# A nanobody interface on the uDENN domain of DENN domain-containing protein 10

An arginine on a helix distinguishes this site on the uDENN domain of human DENN domain-containing protein 10, offering both a positive charge and a long side chain to pack against. Nearby lie a strand and two loops with acidic residues and accessible backbone.

Target sequence: MAAAEVADTQLMLGVGLIEKDTNGEVLWVWCYPSTTATLRNLLLRKCCLTDENKLLHPFVFGQYRRTWFYITTIEVPDSSILKKVTHFSIVLTAKDFNPEKYAAFTRILCRMYLKHGSPVKMMESYIAVLTKGICQSEEN

Starting nanobody (VHH) sequence: EVQLVESGGGVVQPGGSLRLSCAASGFTFSSTPMYWYRQAAGIERELIASIRKSGKANYVDSVKGRFTISRDNSENTMYLQMNSLRAEDTGLYYCAAMVYLRGPLGDTLDWYWGQGTLVTVSS

Folding the sequences together gives this model.
Amino acid sequence: MAAAEVADTQLMLGVGLIEKDTNGEVLWVWCYPSTTATLRNLLLRKCCLTDENKLLHPFVFGQYRRTWFYITTIEVPDSSILKKVTHFSIVLTAKDFNPEKYAAFTRILCRMYLKHGSPVKMMESYIAVLTKGICQSEEN
Amino acid sequence: EVQLVESGGGVVQPGGSLRLSCAASGFTFSSTPMYWYRQAAGIERELIASIRKSGKANYVDSVKGRFTISRDNSENTMYLQMNSLRAEDTGLYYCAAMVYLRGPLGDTLDWYWGQGTLVTVSS
Repeated sequence: MAAAEVADTQLMLGVGLIEKDTNGEVLWVWCYPSTTATLRNLLLRKCCLTDENKLLHPFVFGQYRRTWFYITTIEVPDSSILKKVTHFSIVLTAKDFNPEKYAAFTRILCRMYLKHGSPVKMMESYIAVLTKGICQSEEN
Repeated sequence: EVQLVESGGGVVQPGGSLRLSCAASGFTFSSTPMYWYRQAAGIERELIASIRKSGKANYVDSVKGRFTISRDNSENTMYLQMNSLRAEDTGLYYCAAMVYLRGPLGDTLDWYWGQGTLVTVSS
């Protein structure tokens, strides 16, 4: 039944992108869907990009109220098309606790961003997985 | 082929020192952040230290002041100097990296791990 299949993919609540630029500024670049300033500020602190004296965790997760968050953070390698960004974090929020699954999924999104430099292509991949898990294939 | 190979583990008395090495190959080491993880028996593998491509190092509280991570980009090698060792430092120590590779069949972004080197701190 289509409703039961959609229920599994509807456990994901949102995805966003935080960047640290070459000037050291750390900003939310993009977020789908829109969310509260409170949650965005919490996630900005949890990604650990603003304090170089903290351990830079490649993957962190936690819970805020009834929402689980998962954050994968990449220091941008020289071989990437991204030239004005030193670090970025992909943030995924979901209803369920599944760090292994969401670590793998956010890593796929990170790979797409490193290759294309395009939040739009990343969002298209997220939406395709939300509907059926189709976005696992690499485009281009 | 990406390879990470640890060495330098052994048996040491409490208060002693060991230096671990991680030899890296198959990727651009100088542009890749590197990590040390450890795993004690019956416990999940834990991140203990990181070093950015700039050389900036960070540590968990339990090892701060006792352990020093460093890198030598000319030798493609990361190190972990462990001083003032304690019984609770006993475990398998792994070097790790998340490596982005560009290739003709597509790009990859994957975790790579060494085999682990055993550190035993016993009196």

All structures here are predicted, and each binding outcome is computed from the modelled interface rather than measured. Numbering is sequential along each chain and follows no antibody scheme. Each round is compared with the parent sequence, the best design up to that point.

## The target's helix and loops

In round 1, N58H and L109D are predicted to impair binding severely. In the parent sequence, Asn58 hydrogen-bonds to the target backbone at Glu52, Asn53 and Lys54, while binder Leu109 lies against target Arg107, Cys110, Arg111 and Leu114. The variant cannot be placed reliably. Histidine may fit the loop poorly, and aspartate may be costly to bury against the helix, but the two effects cannot be separated.

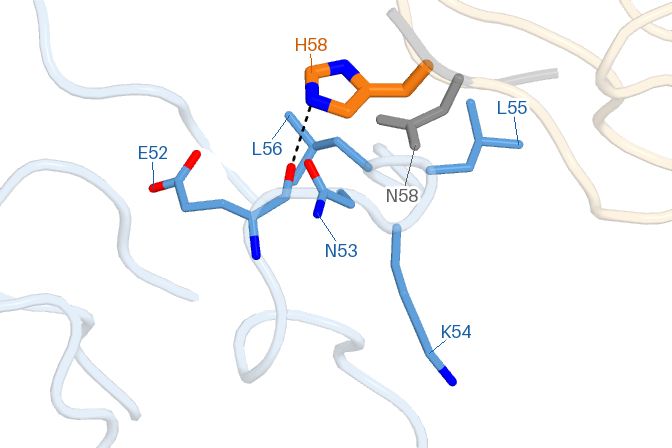
N58H beside target Glu52 to Leu56, with the old side chain gray, the new one orange and target residues blue. The close-ups each come from a single predicted structure, whose polar contacts are dashed; the text follows the consensus of the predictions, so the two can differ.

Round 2 introduces P33R and Y35V, and computed binding goes down. The new arginine keeps proline's contact with target Glu75 and reaches the backbone of target Leu56, but valine loses tyrosine's packing on target Pro58. CDR3 also lets go of target Ser79 and Ser80. These losses may outweigh the gains, which include a salt bridge from binder Arg52 to target Glu52.

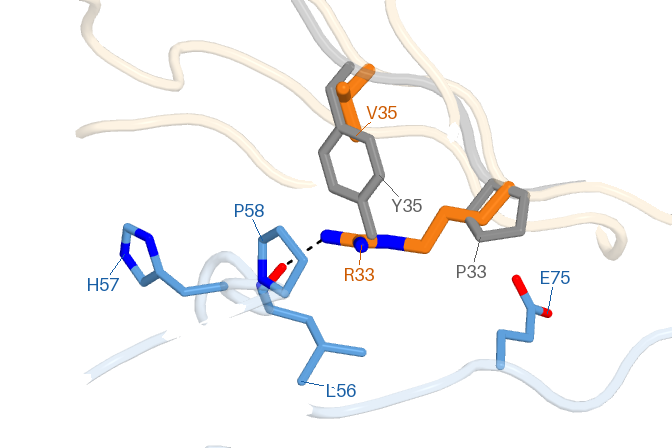
P33R and Y35V with target Leu56, His57, Pro58 and Glu75.

With P33Y and Y100E, the round 3 design is far less likely to bind, by the model. Binder Pro33 originally meets target Glu75, and binder Tyr100 rests on target Pro77, Ser80 and Leu114. No dependable pose emerges for the variant, so crowding at position 33 and a charge against a largely nonpolar patch remain only possible explanations.

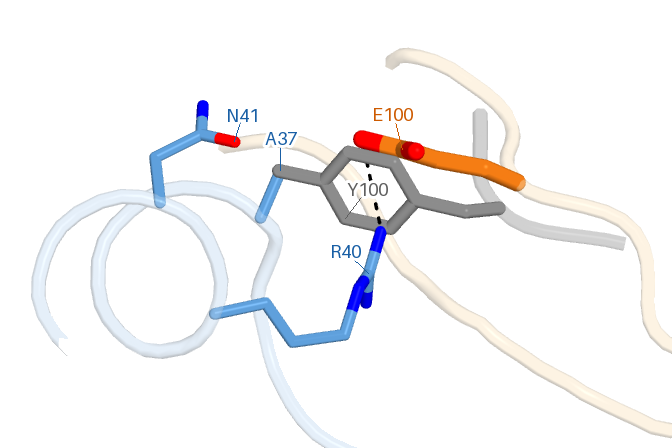
Y100E, with the old binder laid onto the new pose and target Ala37, Arg40 and Asn41 drawn.

## Along CDR3

Round 4 combines R102K and L105P, which are expected to help slightly. Lysine, like arginine, touches target Ser79 and hydrogen-bonds to its backbone. Neither residue at binder position 105 makes a lasting contact. Proline might restrict the loop's flexibility, but the contacts do not explain the gain. Both changes enter the parent sequence.

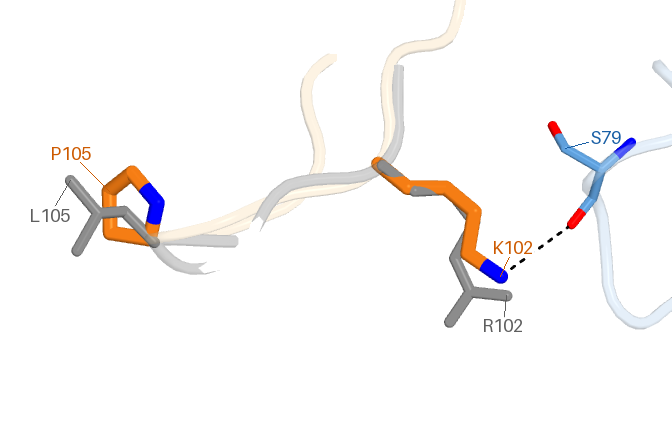
R102K and L105P with target Ser79.

Computed binding goes up with T108S and W111F in round 5. Binder position 108 only grazes target Arg111 before and after, and phenylalanine takes over tryptophan's packing on target Pro58. Elsewhere, binder Ser50 gains a hydrogen bond to the backbone of target Leu56, and binder Asp107 meets target Arg111. The smaller side chains may let the surfaces settle together. Both are carried forward.

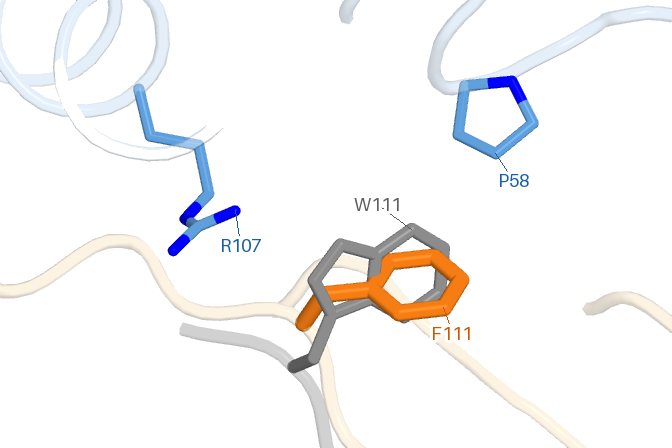
W111F with target Pro58 and Arg107.

## Around target Glu52 and Glu75

In round 6, K53R and K56S are expected to hurt. Arginine preserves lysine's backbone hydrogen bond with target Glu75 and its salt bridge with target Asp78, but loses the bond to the backbone of target Val76. Serine scarcely reaches target Glu52, where binder Lys56 packs. Binder Arg52 gains a salt bridge to that glutamate, apparently without making up the difference.

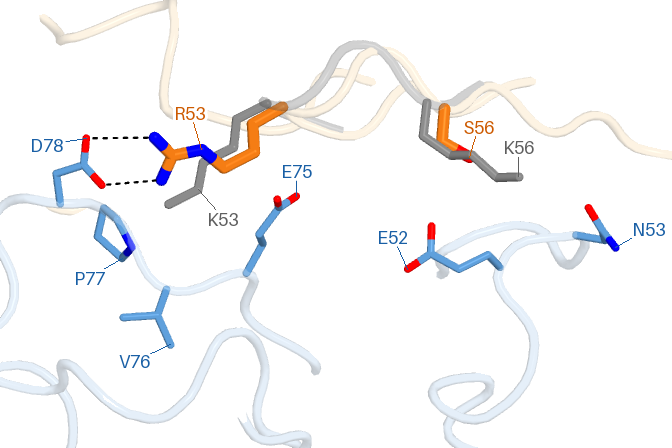
K53R and K56S with target Glu52, Asn53 and Glu75 to Asp78.

T32N and P33A, in round 7, are predicted to improve binding. Asparagine brushes target Glu75, whereas threonine has no stable contact, and alanine maintains proline's packing on the same glutamate. Binder Arg52 now meets it too, and binder Tyr100 touches target Ser80. Replacing the rigid proline may relax CDR1, although neither change is tested alone. Both join the parent sequence.

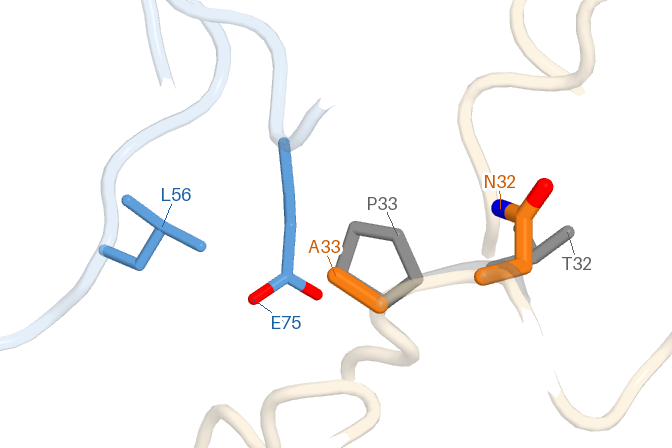
P33A and T32N with target Leu56 and Glu75.

Round 8 pairs R52H with K53R and leaves computed binding about level. Histidine removes the like-charge pairing of binder Arg52 with target Lys20 and hydrogen-bonds to target His87, while giving up target Glu52. Binder Arg53 retains all of lysine's interactions this time. Lost contacts with target Asn53 and Ile74 may offset any benefit, and the parent sequence stays.

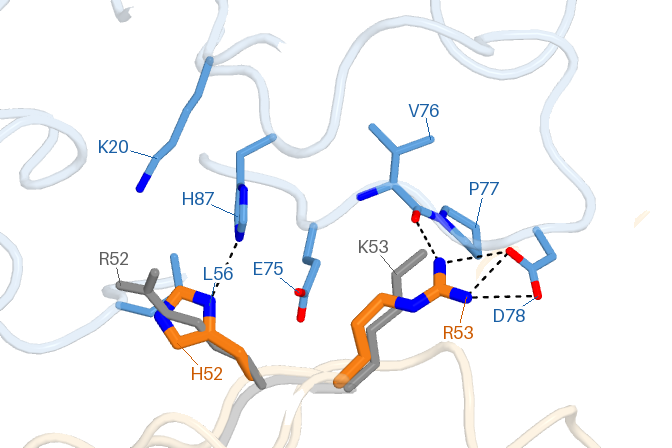
R52H and K53R with target Lys20, Leu56, Glu75 to Asp78 and His87.

R52L and P104R make the round 9 design less likely to bind, by the model. Leucine also removes the charge near target Lys20 and lies against target Leu56 and Glu75, while binder position 104 remains out of steady contact. Hydrogen bonds to target Asn53 and Arg107 disappear elsewhere. Relieving the apparent repulsion therefore seems insufficient to improve this interface.

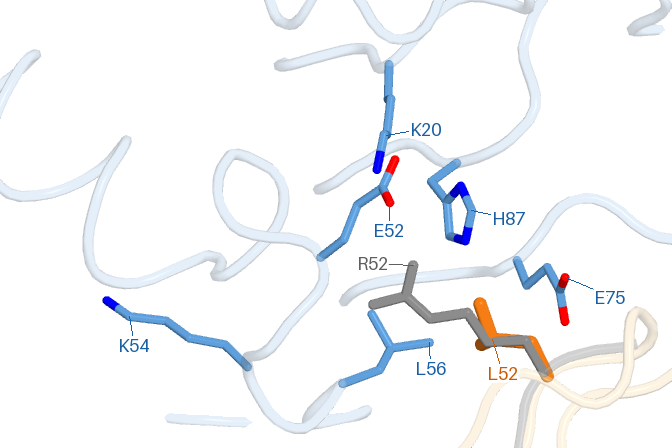
R52L among target Lys20, Glu52, Leu56, Glu75 and His87.

In round 10, R52K and K102S are expected to make little difference and are not kept. Binder Lys52 forms a salt bridge with target Glu52 but remains near target Lys20. The short serine loses lysine's contact with target Ser79, and binder Tyr100 parts from target Ser80. A gain on one loop plausibly balances losses on the other.

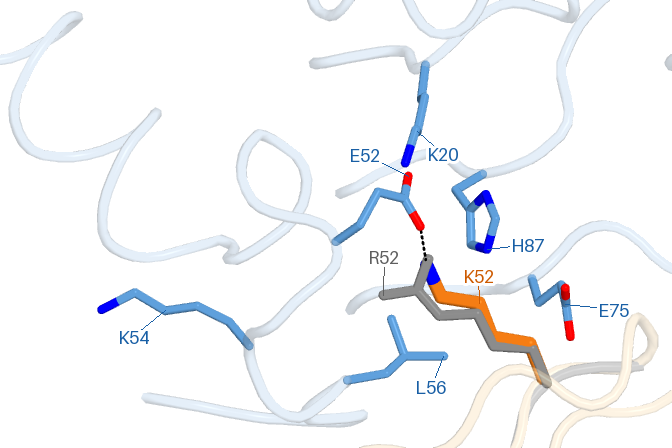
R52K among target Lys20, Glu52, Leu56, Glu75 and His87.

## The loops bearing target Pro58 and Pro77

S31D and F111Q leave computed binding essentially unchanged in round 11, and neither is retained. Serine touches only target Asp78, whereas aspartate adds target Pro77 and hydrogen bonds to the loop backbone, at the price of bringing two negative charges together. Glutamine only skims target Pro58, where phenylalanine packs. The added bonds may compensate for the lost ring.

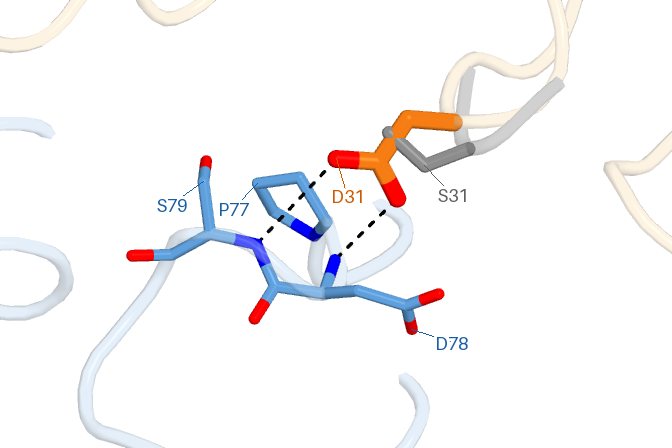
S31D with target Pro77, Asp78 and Ser79.

The round 12 design, carrying Y35R and N58D, is about as likely to bind as the parent sequence, by the model. Arginine keeps tyrosine's contact with target Pro58 and adds a hydrogen bond to the backbone of target Leu56. Aspartate stays against the loop but loses asparagine's bonds to the backbone of target Glu52 and Asn53, consistent with its lack of a side-chain donor. The effects may cancel, and the pair is set aside.

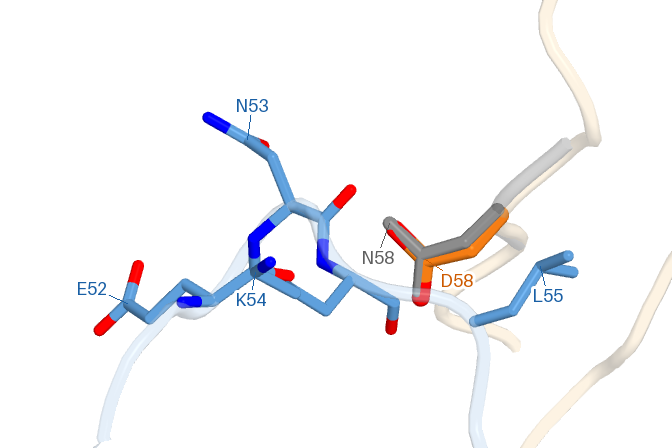
N58D beside target Glu52 to Leu55.

Round 13 restores two starting residues through K102R and F111W, and computed binding goes down. Arginine adds a hydrogen bond to the backbone of target Ser79, and tryptophan still covers target Pro58. However, binder Ala33, Lys56 and Met98 lose their respective contacts with target Glu75, Glu52 and Ile74. The larger pair may shift how the nanobody sits, in keeping with rounds 4 and 5.

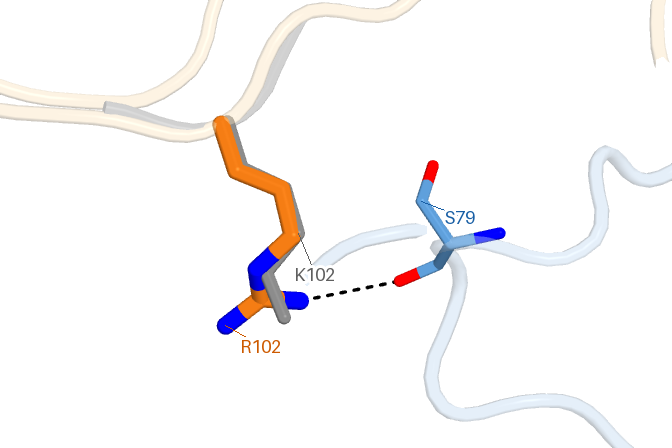
K102R with target Ser79.

In round 14, S31D and Y100L are predicted to impair binding. Aspartate again bonds to the backbone of target Asp78, close to its charge. Leucine loses tyrosine's contacts with target Pro77 and Ser80 and hardly reaches target Leu114. Because S31D is tolerated in round 11, albeit with another partner, the likelier cause is the loss of a ring that spans loop and helix.

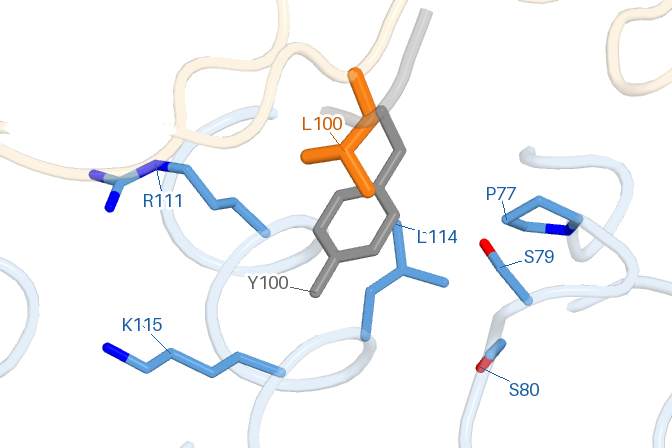
Y100L with target Pro77, Ser79, Ser80, Arg111, Leu114 and Lys115.

S31Y and D107E, the changes in round 15, are expected to hurt. Tyrosine extends serine's contact with target Asp78 to both neighbouring residues, and glutamate adds a salt bridge to target Lys115, which aspartate only touches. These local gains do not explain the decline. Losses elsewhere may contribute: binder Arg52 leaves target Glu75, and binder Leu109 drops its backbone hydrogen bond to target Arg107, although that bond also vanishes in neutral rounds.

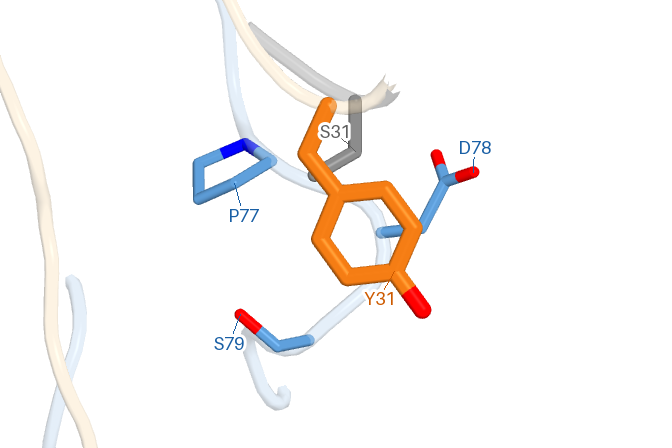
S31Y with target Pro77, Asp78 and Ser79.

With S31Q and Y35H in round 16, computed binding holds roughly steady and the parent sequence stands. Glutamine adds hydrogen bonds to the side chain and backbone of target Asp78. Histidine preserves tyrosine's packing on target Pro58 and also meets target Leu56. Losing packing at target Ile74 and a hydrogen bond at target Arg107 may counter these additions.

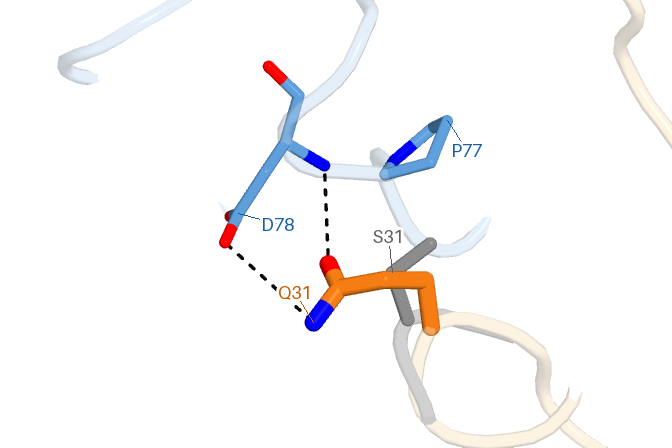
S31Q with target Pro77 and Asp78.

In round 17, N32S and K53R are expected neither to help nor to hurt appreciably, and are not adopted. Serine grazes target Glu75 as asparagine does, and arginine reproduces lysine's interactions with target Glu75, Val76 and Asp78. Together with round 8, this suggests that binder position 53 accepts either basic residue, and that the decline in round 6 reflects K56S or its context.

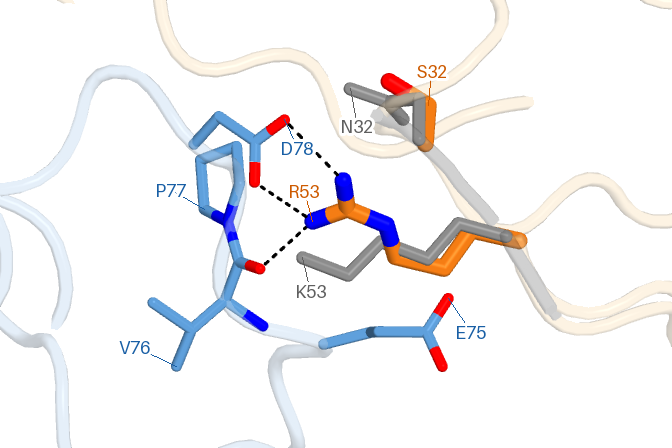
K53R and N32S with target Glu75 to Asp78.

## The whole interface

The best design is the parent sequence established in round 7, carrying T32N, P33A, R102K, L105P, T108S and W111F. By the model, it is far more likely to bind than the starting nanobody, and its interface is predicted with confidence.

Final sequence: EVQLVESGGGVVQPGGSLRLSCAASGFTFSSNAMYWYRQAAGIERELIASIRKSGKANYVDSVKGRFTISRDNSENTMYLQMNSLRAEDTGLYYCAAMVYLKGPPGDSLDFYWGQGTLVTVSS

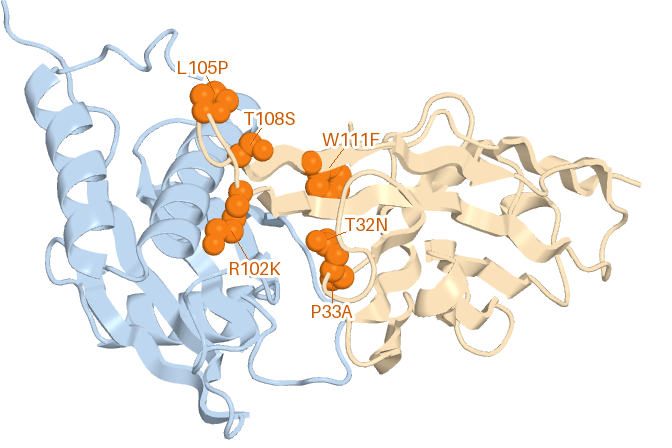
The final complex, with the target pale blue, the binder pale orange and side chains that differ from the start as orange spheres.

The predictions favor a binder that combines nonpolar packing on the helix with polar contacts along the loops. In CDR3, Leu109 and Met98 cover target Ile74 and Arg107, and binder Tyr100 bridges target Pro77 and Leu114. In CDR2, a basic residue at position 53 pairs with target Asp78, binder Lys56 reaches target Glu52, and binder Asn58 hydrogen-bonds to the loop backbone. Binder position 35 appears to need enough reach to meet target Pro58, which tyrosine, histidine and arginine all provide.

Around these contacts, the predictions favor modest changes, including binder Ala33, Lys102 and Phe111, each supported only as part of a pair. They disfavor designs with acidic residues at binder positions 100 or 109, bulky residues at 33, or markedly shorter side chains at 35, 56 or 100, again on paired evidence. Variants with extra hydrogen bonds or salt bridges from substitutions at binder positions 31, 52 and 107 bring no computed gain, so a new contact is best weighed against what the rest of the interface gives up.